# A nanobody against a bacterial plasmid stabilization protein

The target, a bacterial plasmid stabilization protein: MRRSTNTRLSIVSRYYTLSAKAQRDIHSIAKQSMANFGEMQTREYVTGLKEVLGGLAINPDKGKSFTNKSDQREYCYLRYMSHVVYYRQRERDIFIIRILHRRMLPERHL

The starting nanobody: EVQLLESGGGLVQAGDSLRLSCAASGRTFSNYDTGWFRQAPGKEREFVAAIEVIIPITYYADSVKGRFTISRDNAKNTVYLQMNSLKPEDTAIYYCAAINAWFVSDIRSASSYAYWGQGTQVTVSS

This is the structural model for those sequences.
């Protein structure tokens, strides 16, 4: 894939969309990280997470899949540091469902 | 989508202060970083200041650093630009702009911003 340069010098052709719960997950992650590790580490963590989400939008096949027994739906996931990004692919974007700590069971929180 | 409305512009004398407001409606304000840009007649739109929402880090253009202060009131869905020690060269239309805080972007670049207000005129006479 190559960038179109008509009136734009940009790359992007796909994007991600956060669920309301995923947005709250990120705010909670940032708040907890500020409390435990301070501003510099929190900035690095959040910036890295945004980069991972952007990369996932470009290449959604980077994650793995599983079927959630509770609702019989297929979910995709990718680990980032201490958290797991749960998402599904849609026609023009990826939909970020949750971003949960790696110790949490997805069946209870998806 | 978010809608932005600037207010607080006007005509002042050099050395005076003004406070601009950027009120947001529509989607929740907590999803957006906010920037201020300005455009003088015959010039390109230039970056003034910005504030992140996830971690409230502030950014300033060198020409305004120390004189302007950006702040955010999440309860009111409003970002403020306090402009002190105004100079004639600060004369411009001031625009607030918003970008999804969850995307990796250059917060100083106008091309990163998806949503823009209509602008408010600031005129500083000598």
């Amino acid at each position: 894939m190559r960038r179109s340069t008509n009136t734009r010098l940009s790359i992007v052709s796909r994007y991600y969309t956060l669920s309301a719960k995923a947005q709250r997950d990120i705010h909670s992650i940032a708040k907890q990280s500020m409390a435990n590790f301070g501003e510099m580490q929190t900035r690095e963590y959040v910036t890295g997470l945004k980069e991972v989400l952007g990369g996932l939008a470009i290449n959604p096949d980077k994650g793995k899949s599983f079927t959630n027994k509770s609702d019989q739906r297929e979910y995709c996931y990718l680990r980032y540091m201490s958290h797991v990004v749960y998402y599904r692919q849609r026609e023009r974007d990826i939909f970020i469902i949750r971003i949960l700590h790696r110790r949490m069971l997805p069946e209870r929180h998806l | 989508e978010v809608q932005l409305l600037e207010s607080g512009g006007g005509l002042v004398q050099a050395g005076d202060s003004l406070r601009l407001s950027c009120a947001a409606s529509g989607r929740t304000f907590s999803n957006y970083d906010t920037g201020w840009f300005r455009q003088a007649p015959g010039k390109e739109r230039e970056f003034v200041a910005a504030i992140e929402v996830i971690i409230p880090i502030t950014y300033y253009a060198d020409s305004v650093k120390g004189r302007f202060t950006i702040s955010r009131d999440n309860a009111k869905n409003t970002v403020y630009l306090q402009m002190n020690s105004l100079k004639p060269e600060d004369t411009a239309i001031y625009y607030c702009a918003a970008i999804n805080a969850w995307f990796v972007s250059d917060i100083r670049s106008a091309s990163s911003y998806a949503y823009w207000g209509q602008g408010t005129q600031v005129t500083v006479s000598s």

The site combines helical target residues, from Gln23 to Glu51, with the strand residues Tyr16 and Leu18. All three nanobody CDR loops reach it. Numbering is sequential along each chain, without an antibody scheme.

Every structure and binding outcome here is a model's prediction, not a measurement. Each variant makes substitutions in the template, the best nanobody so far, and is compared with it.

## The CDR loops across the site

Variant 1 combines S30Q, I55L and I57D. Ser30 makes a backbone hydrogen bond with the target's His27, Ile55 lies against target Glu39, Thr42, Arg43 and Val46, and Ile57 rests on that same arginine. Predicted affinity falls sharply, and the template stays. No reliable pose emerges, though reshaping one nonpolar side chain and charging another may disrupt CDR2 packing.

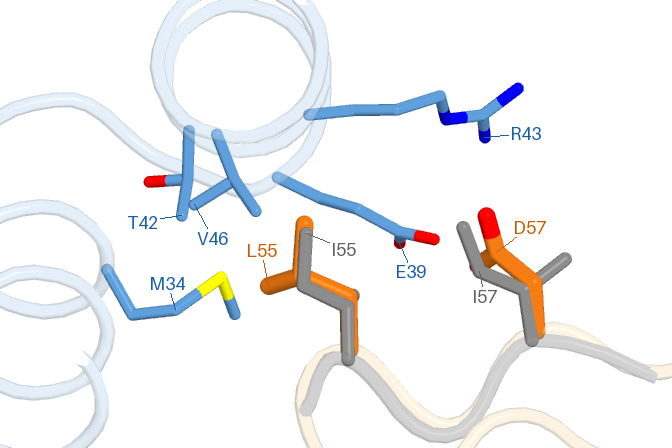
I55L and I57D overlaid on the template's pose near target Glu39, Arg43 and Val46, with old side chains gray, new ones orange and target residues blue. Throughout, dashed lines are the polar contacts of just the one model drawn; the description keeps to bonds found in a majority of the models.

Variant 2 carries I54V, W102F and F103V. Ile54 touches the target's Val46, and Phe103 its Tyr16. Trp102 hydrogen-bonds through the backbone to target Tyr16 and nestles among Leu18, Gln23, Ile26 and His27. Predicted affinity rises, making this the template. Phe102 and Val103 keep their predecessors' contacts, while Val54 only grazes target His27 and Ala30. Smaller side chains may fit CDR3 more comfortably, but no substitution can be credited alone.

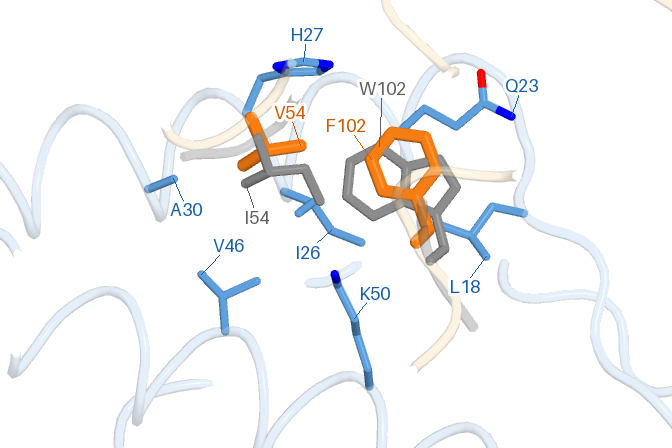
W102F and I54V with target Leu18, Gln23, Ile26, His27 and Val46.

Variant 3 brings N31L, A101E and V103K. Asn31 hydrogen-bonds to the target's Gln23, Ala101 has a backbone hydrogen bond with its Lys50, and Val103 leans on its Tyr16. This is a much poorer predicted binder and is set aside. Its placement is uncertain, but leucine cannot make a side-chain hydrogen bond, and the new charges may be hard to accommodate.

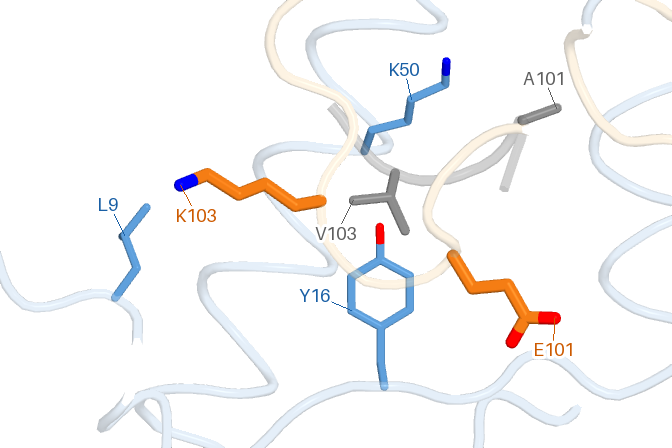
V103K and A101E on the template's pose, beside target Tyr16 and Lys50.

In variant 4, V53I and V54G alter a valine that contacts the target's His27 and a neighbor that brushes it. Predicted affinity drops steeply, so neither is kept. The model finds no convincing arrangement. Glycine may loosen the loop, or isoleucine may crowd the histidine.

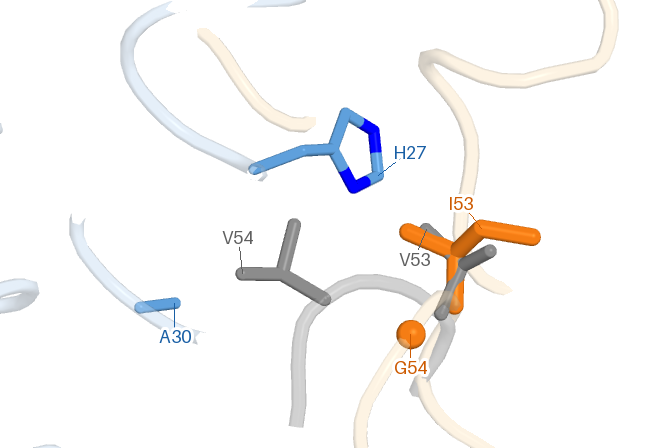
V54G and V53I overlaid on the template's pose near target His27 and Ala30.

Variant 5 pairs I55L with A101E. Ile55 now covers target Thr42, Arg43 and Val46, and Ala101 still bonds to target Lys50. The template remains, as predicted affinity falls far and the pose is unresolved. Glutamate near a lysine looks attractive, but a salt bridge needs suitable geometry as well as opposite charges. Leucine's different branching could equally be responsible.

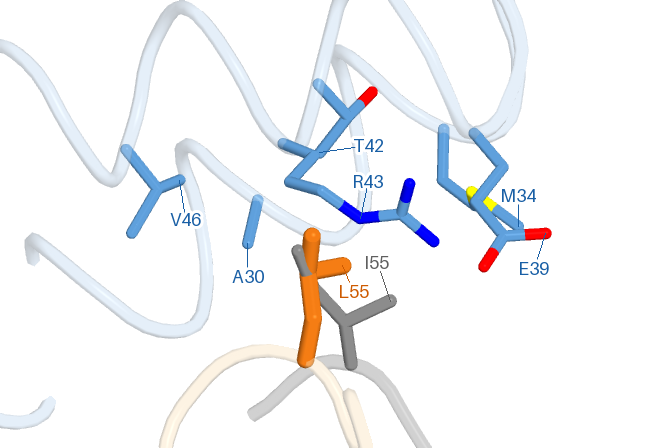
I55L among target Glu39, Thr42, Arg43 and Val46.

## The Leu18–Ile26 patch and the Arg43 helix

Variant 6 makes Y59L, F102L and V103W. Tyr59 skims the target's Arg43, Phe102 fills the patch around target Leu18 and Ile26, and Val103 meets target Tyr16. The result, a far poorer predicted binder, is dropped. With no dependable pose, one can only suggest that leucine fills the patch less well than a flat ring, or that tryptophan crowds its surroundings.

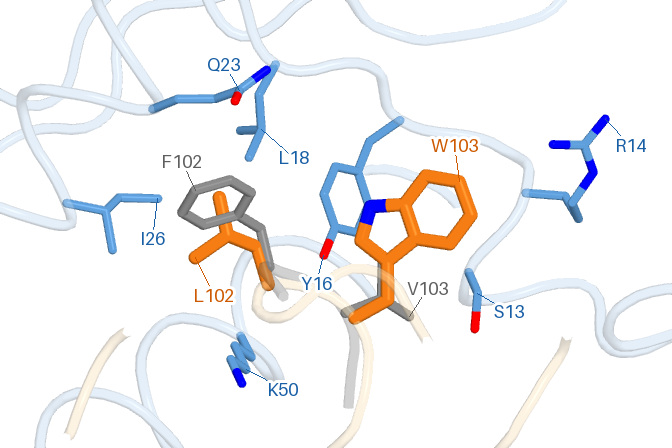
F102L and V103W near target Tyr16, Leu18, Gln23 and Ile26.

Variant 7 joins I55L, I57V and F102D. Both isoleucines lie on the target's Arg43, with Ile57 also reaching its Glu39, while Phe102 occupies the patch. Predicted affinity plunges, leaving the template in place. The model cannot settle on a pose. Burying aspartate against leucine and isoleucine is probably costly, although the CDR2 substitutions may contribute.

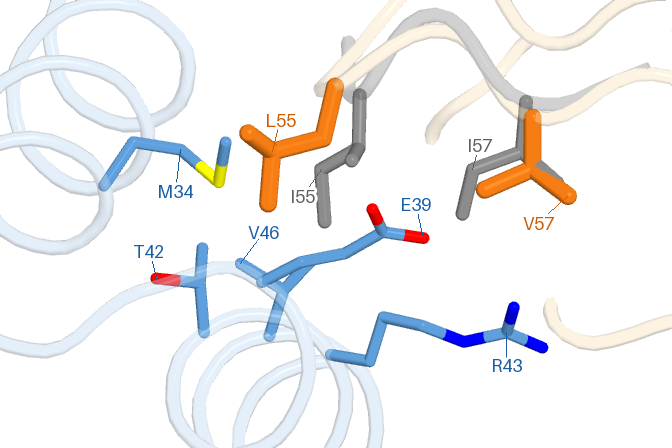
I55L and I57V on the template's pose, with target Glu39, Thr42, Arg43 and Val46.

V54Q, I55D and A101E make up variant 8. They replace the light touch on target His27 and Ala30, the packing on target Thr42, Arg43 and Val46, and the alanine bonded to target Lys50. This much poorer predicted binder is discarded. Its contacts are undetermined, but polar groups plausibly make poor cover for the nonpolar parts of these helices.

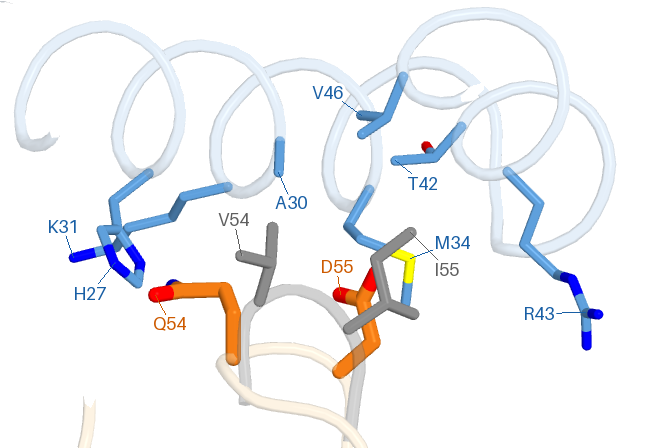
I55D and V54Q overlaid on the template's pose near target His27, Ala30, Arg43 and Val46.

Variant 9 tries I57L, F102W and V103N, where the old residues touch target Glu39 and Arg43, the patch, and target Tyr16, respectively. Predicted affinity falls heavily, and the template holds. No trustworthy pose results. Tryptophan fits at 102 in the starting nanobody, so any trouble it causes here presumably depends on its neighbors.

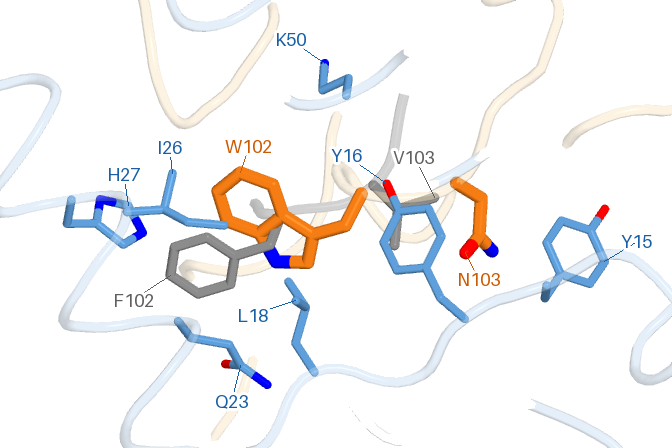
F102W and V103N beside target Tyr16, Leu18, Ile26 and His27.

## CDR3 from Tyr16 to Glu51

Variant 10 introduces F102P, V103N and V104A. Phe102 and Val103 both engage the target's Tyr16, and Val104 sits against its Lys50 and Glu51. A large fall in predicted affinity rules the set out. The docking is uncertain, but proline removes both the ring and the backbone NH, and alanine offers less packing surface.

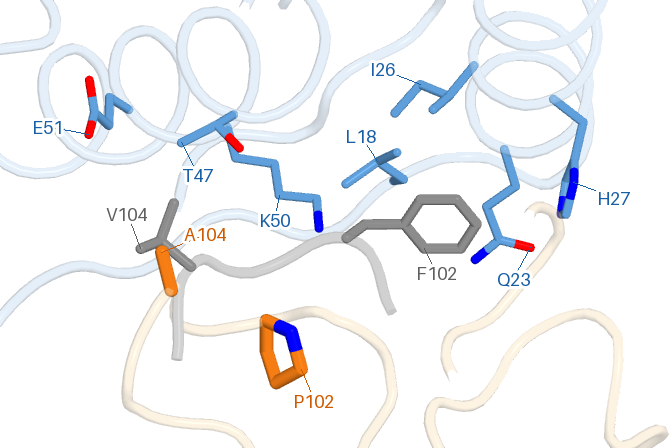
F102P and V104A on the template's pose, near target Leu18, Ile26, Lys50 and Glu51.

Variant 11 has F102L and V103L, replacing the ring in the patch and the valine on target Tyr16. It is a far poorer predicted binder, with no clear pose, and the template is unchanged. Since both substitutions preserve nonpolar character, shape probably matters at one or both positions.

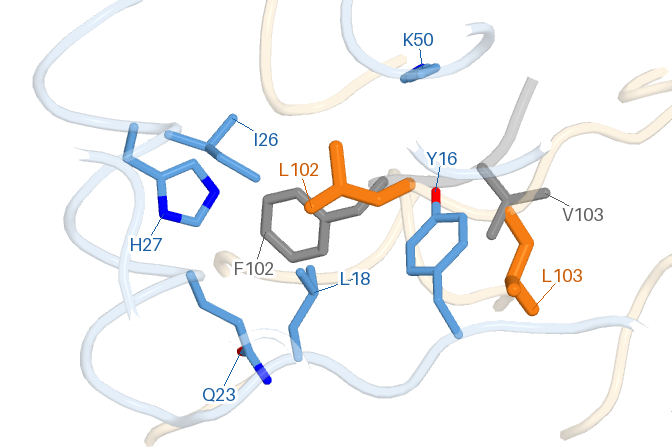
F102L and V103L with target Tyr16, Leu18, Gln23 and Ile26.

Variant 12 couples S30H with V104D. Ser30 has its backbone bond to target His27, and Val104 contacts target Lys50 and Glu51. Predicted affinity tumbles, and neither substitution goes forward. The model leaves the complex unresolved. Repulsion from Glu51 could offset aspartate's attraction to Lys50, or histidine may be too bulky in CDR1.

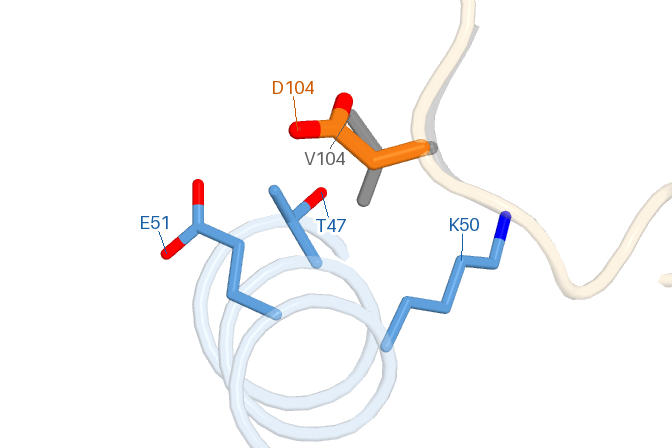
V104D overlaid on the template's pose beside target Thr47, Lys50 and Glu51.

Variant 13 restores two starting residues through V54I and F102W, and adds R108Y. Val54 grazes target His27 and Ala30, Phe102 fills the patch, and Arg108 has no lasting partner on the target. Predicted affinity is much lower, so the template stands. No firm pose explains this. Tryptophan may pair badly with Val103, or Arg108 may support the loop's shape.

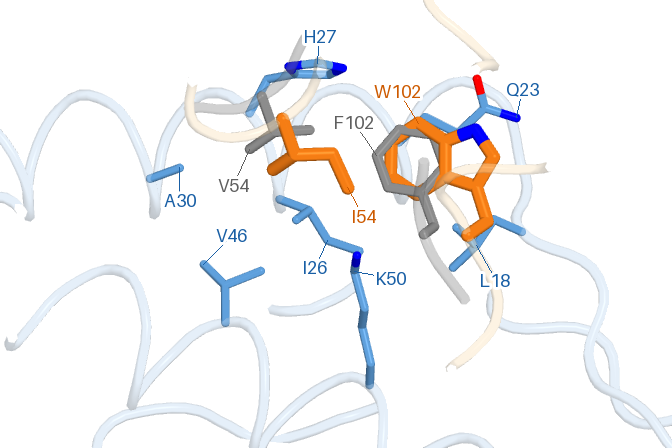
F102W and V54I near target Leu18, Ile26, His27 and Val46.

Variant 14 combines S30K, I55V and F102W, changing the residues bonded to target His27, packed along target Thr42 to Val46, and seated in the patch. Set aside as a much poorer predicted binder, it also lacks a credible pose. Every return to Trp102 has fared badly, but always alongside other substitutions, so the case against it is only suggestive.

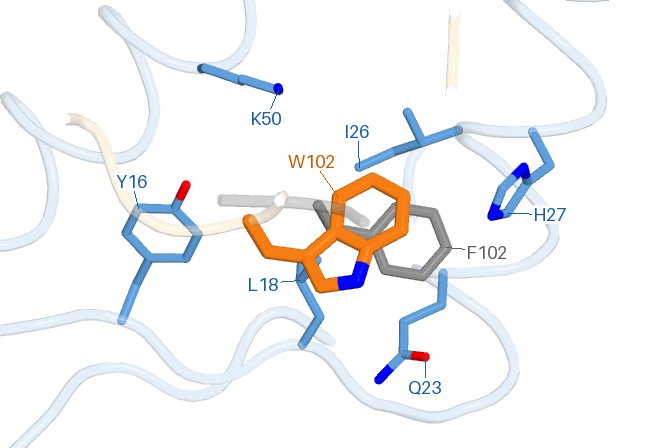
F102W among target Tyr16, Leu18, Gln23, Ile26 and His27.

## CDR2 around Arg43 and Val46

Variant 15 carries P56E, I57T and A110P. Ile57 rests on target Glu39 and Arg43, whereas Pro56 and Ala110 make no consistent target contact. Predicted affinity rises, and this becomes the template. Thr57 touches the same pair only lightly, and Glu56 and Pro110 remain without steady partners. The nanobody's unchanged Glu52 gains a salt bridge to target Arg43, while its Val103 leaves target Tyr16. The substitutions may act indirectly, letting CDR2 settle so that the bridge can form.

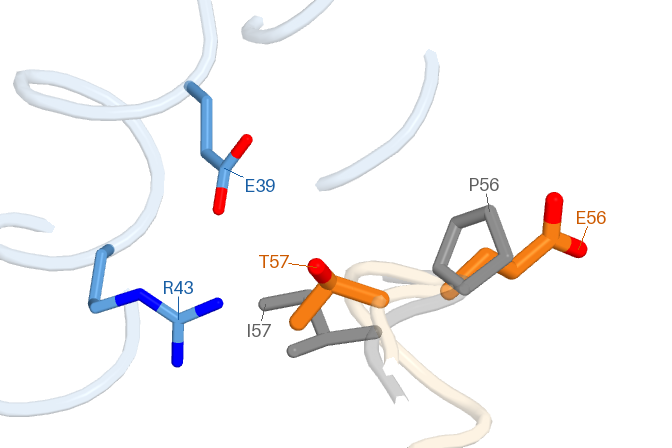
I57T and P56E near target Glu39 and Arg43.

Variant 16 pairs V54I with Y59N. In this template, Val54 brushes target Ile26, His27, Ala30 and Val46, and Tyr59 hydrogen-bonds to target Arg43. The variant is a better predicted binder and takes over as template. Ile54 packs against target Ile26 and Val46, while Asn59 has no steady contact. The nanobody also loses Ser30's bond to target His27 and Ile55's contact with target Thr42. Fuller nonpolar packing may outweigh these losses, though V54I is not tested alone.

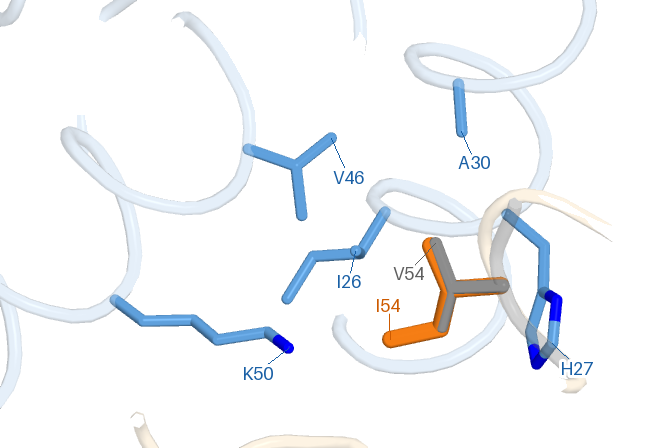
V54I with target Ile26, His27, Ala30 and Val46.

## The whole interface

Variant 16 is the best design overall, a far better predicted binder than the start, with a confidently modelled interface. It retains P56E, I57T, Y59N, W102F, F103V and A110P, while position 54 is isoleucine again.

Its sequence: EVQLLESGGGLVQAGDSLRLSCAASGRTFSNYDTGWFRQAPGKEREFVAAIEVIIETTNYADSVKGRFTISRDNAKNTVYLQMNSLKPEDTAIYYCAAINAFVVSDIRSPSSYAYWGQGTQVTVSS

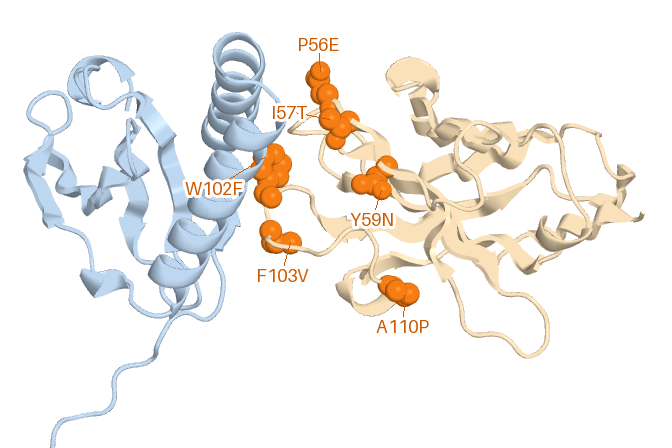
The final complex, with the target pale blue, the nanobody pale orange and side chains that differ from the start as orange spheres.

The predictions favor an aromatic ring at nanobody position 102, phenylalanine in the best designs, against target Leu18, Gln23, Ile26 and His27, with a backbone hydrogen bond to Tyr16. Beside it, they favor a small Ala101, bonded through the backbone to target Lys50, and a nonpolar Val104 on target Lys50 and Glu51. In CDR1, Asn31 supplies a polar partner for target Gln23.

In CDR2, the favored arrangement sets a branched, nonpolar Ile54 against target Ile26 and Val46. The target's Arg43 takes a salt bridge from Glu52, packing from Ile55 and a hydrogen bond from Thr57, which also rests on target Glu39.

The predictions disfavor variants that replace Ile55, remove the ring at 102, or put acidic residues at 101 or 104, even with a target lysine nearby. Because every variant changes several residues, these warnings apply most firmly to the combinations tried.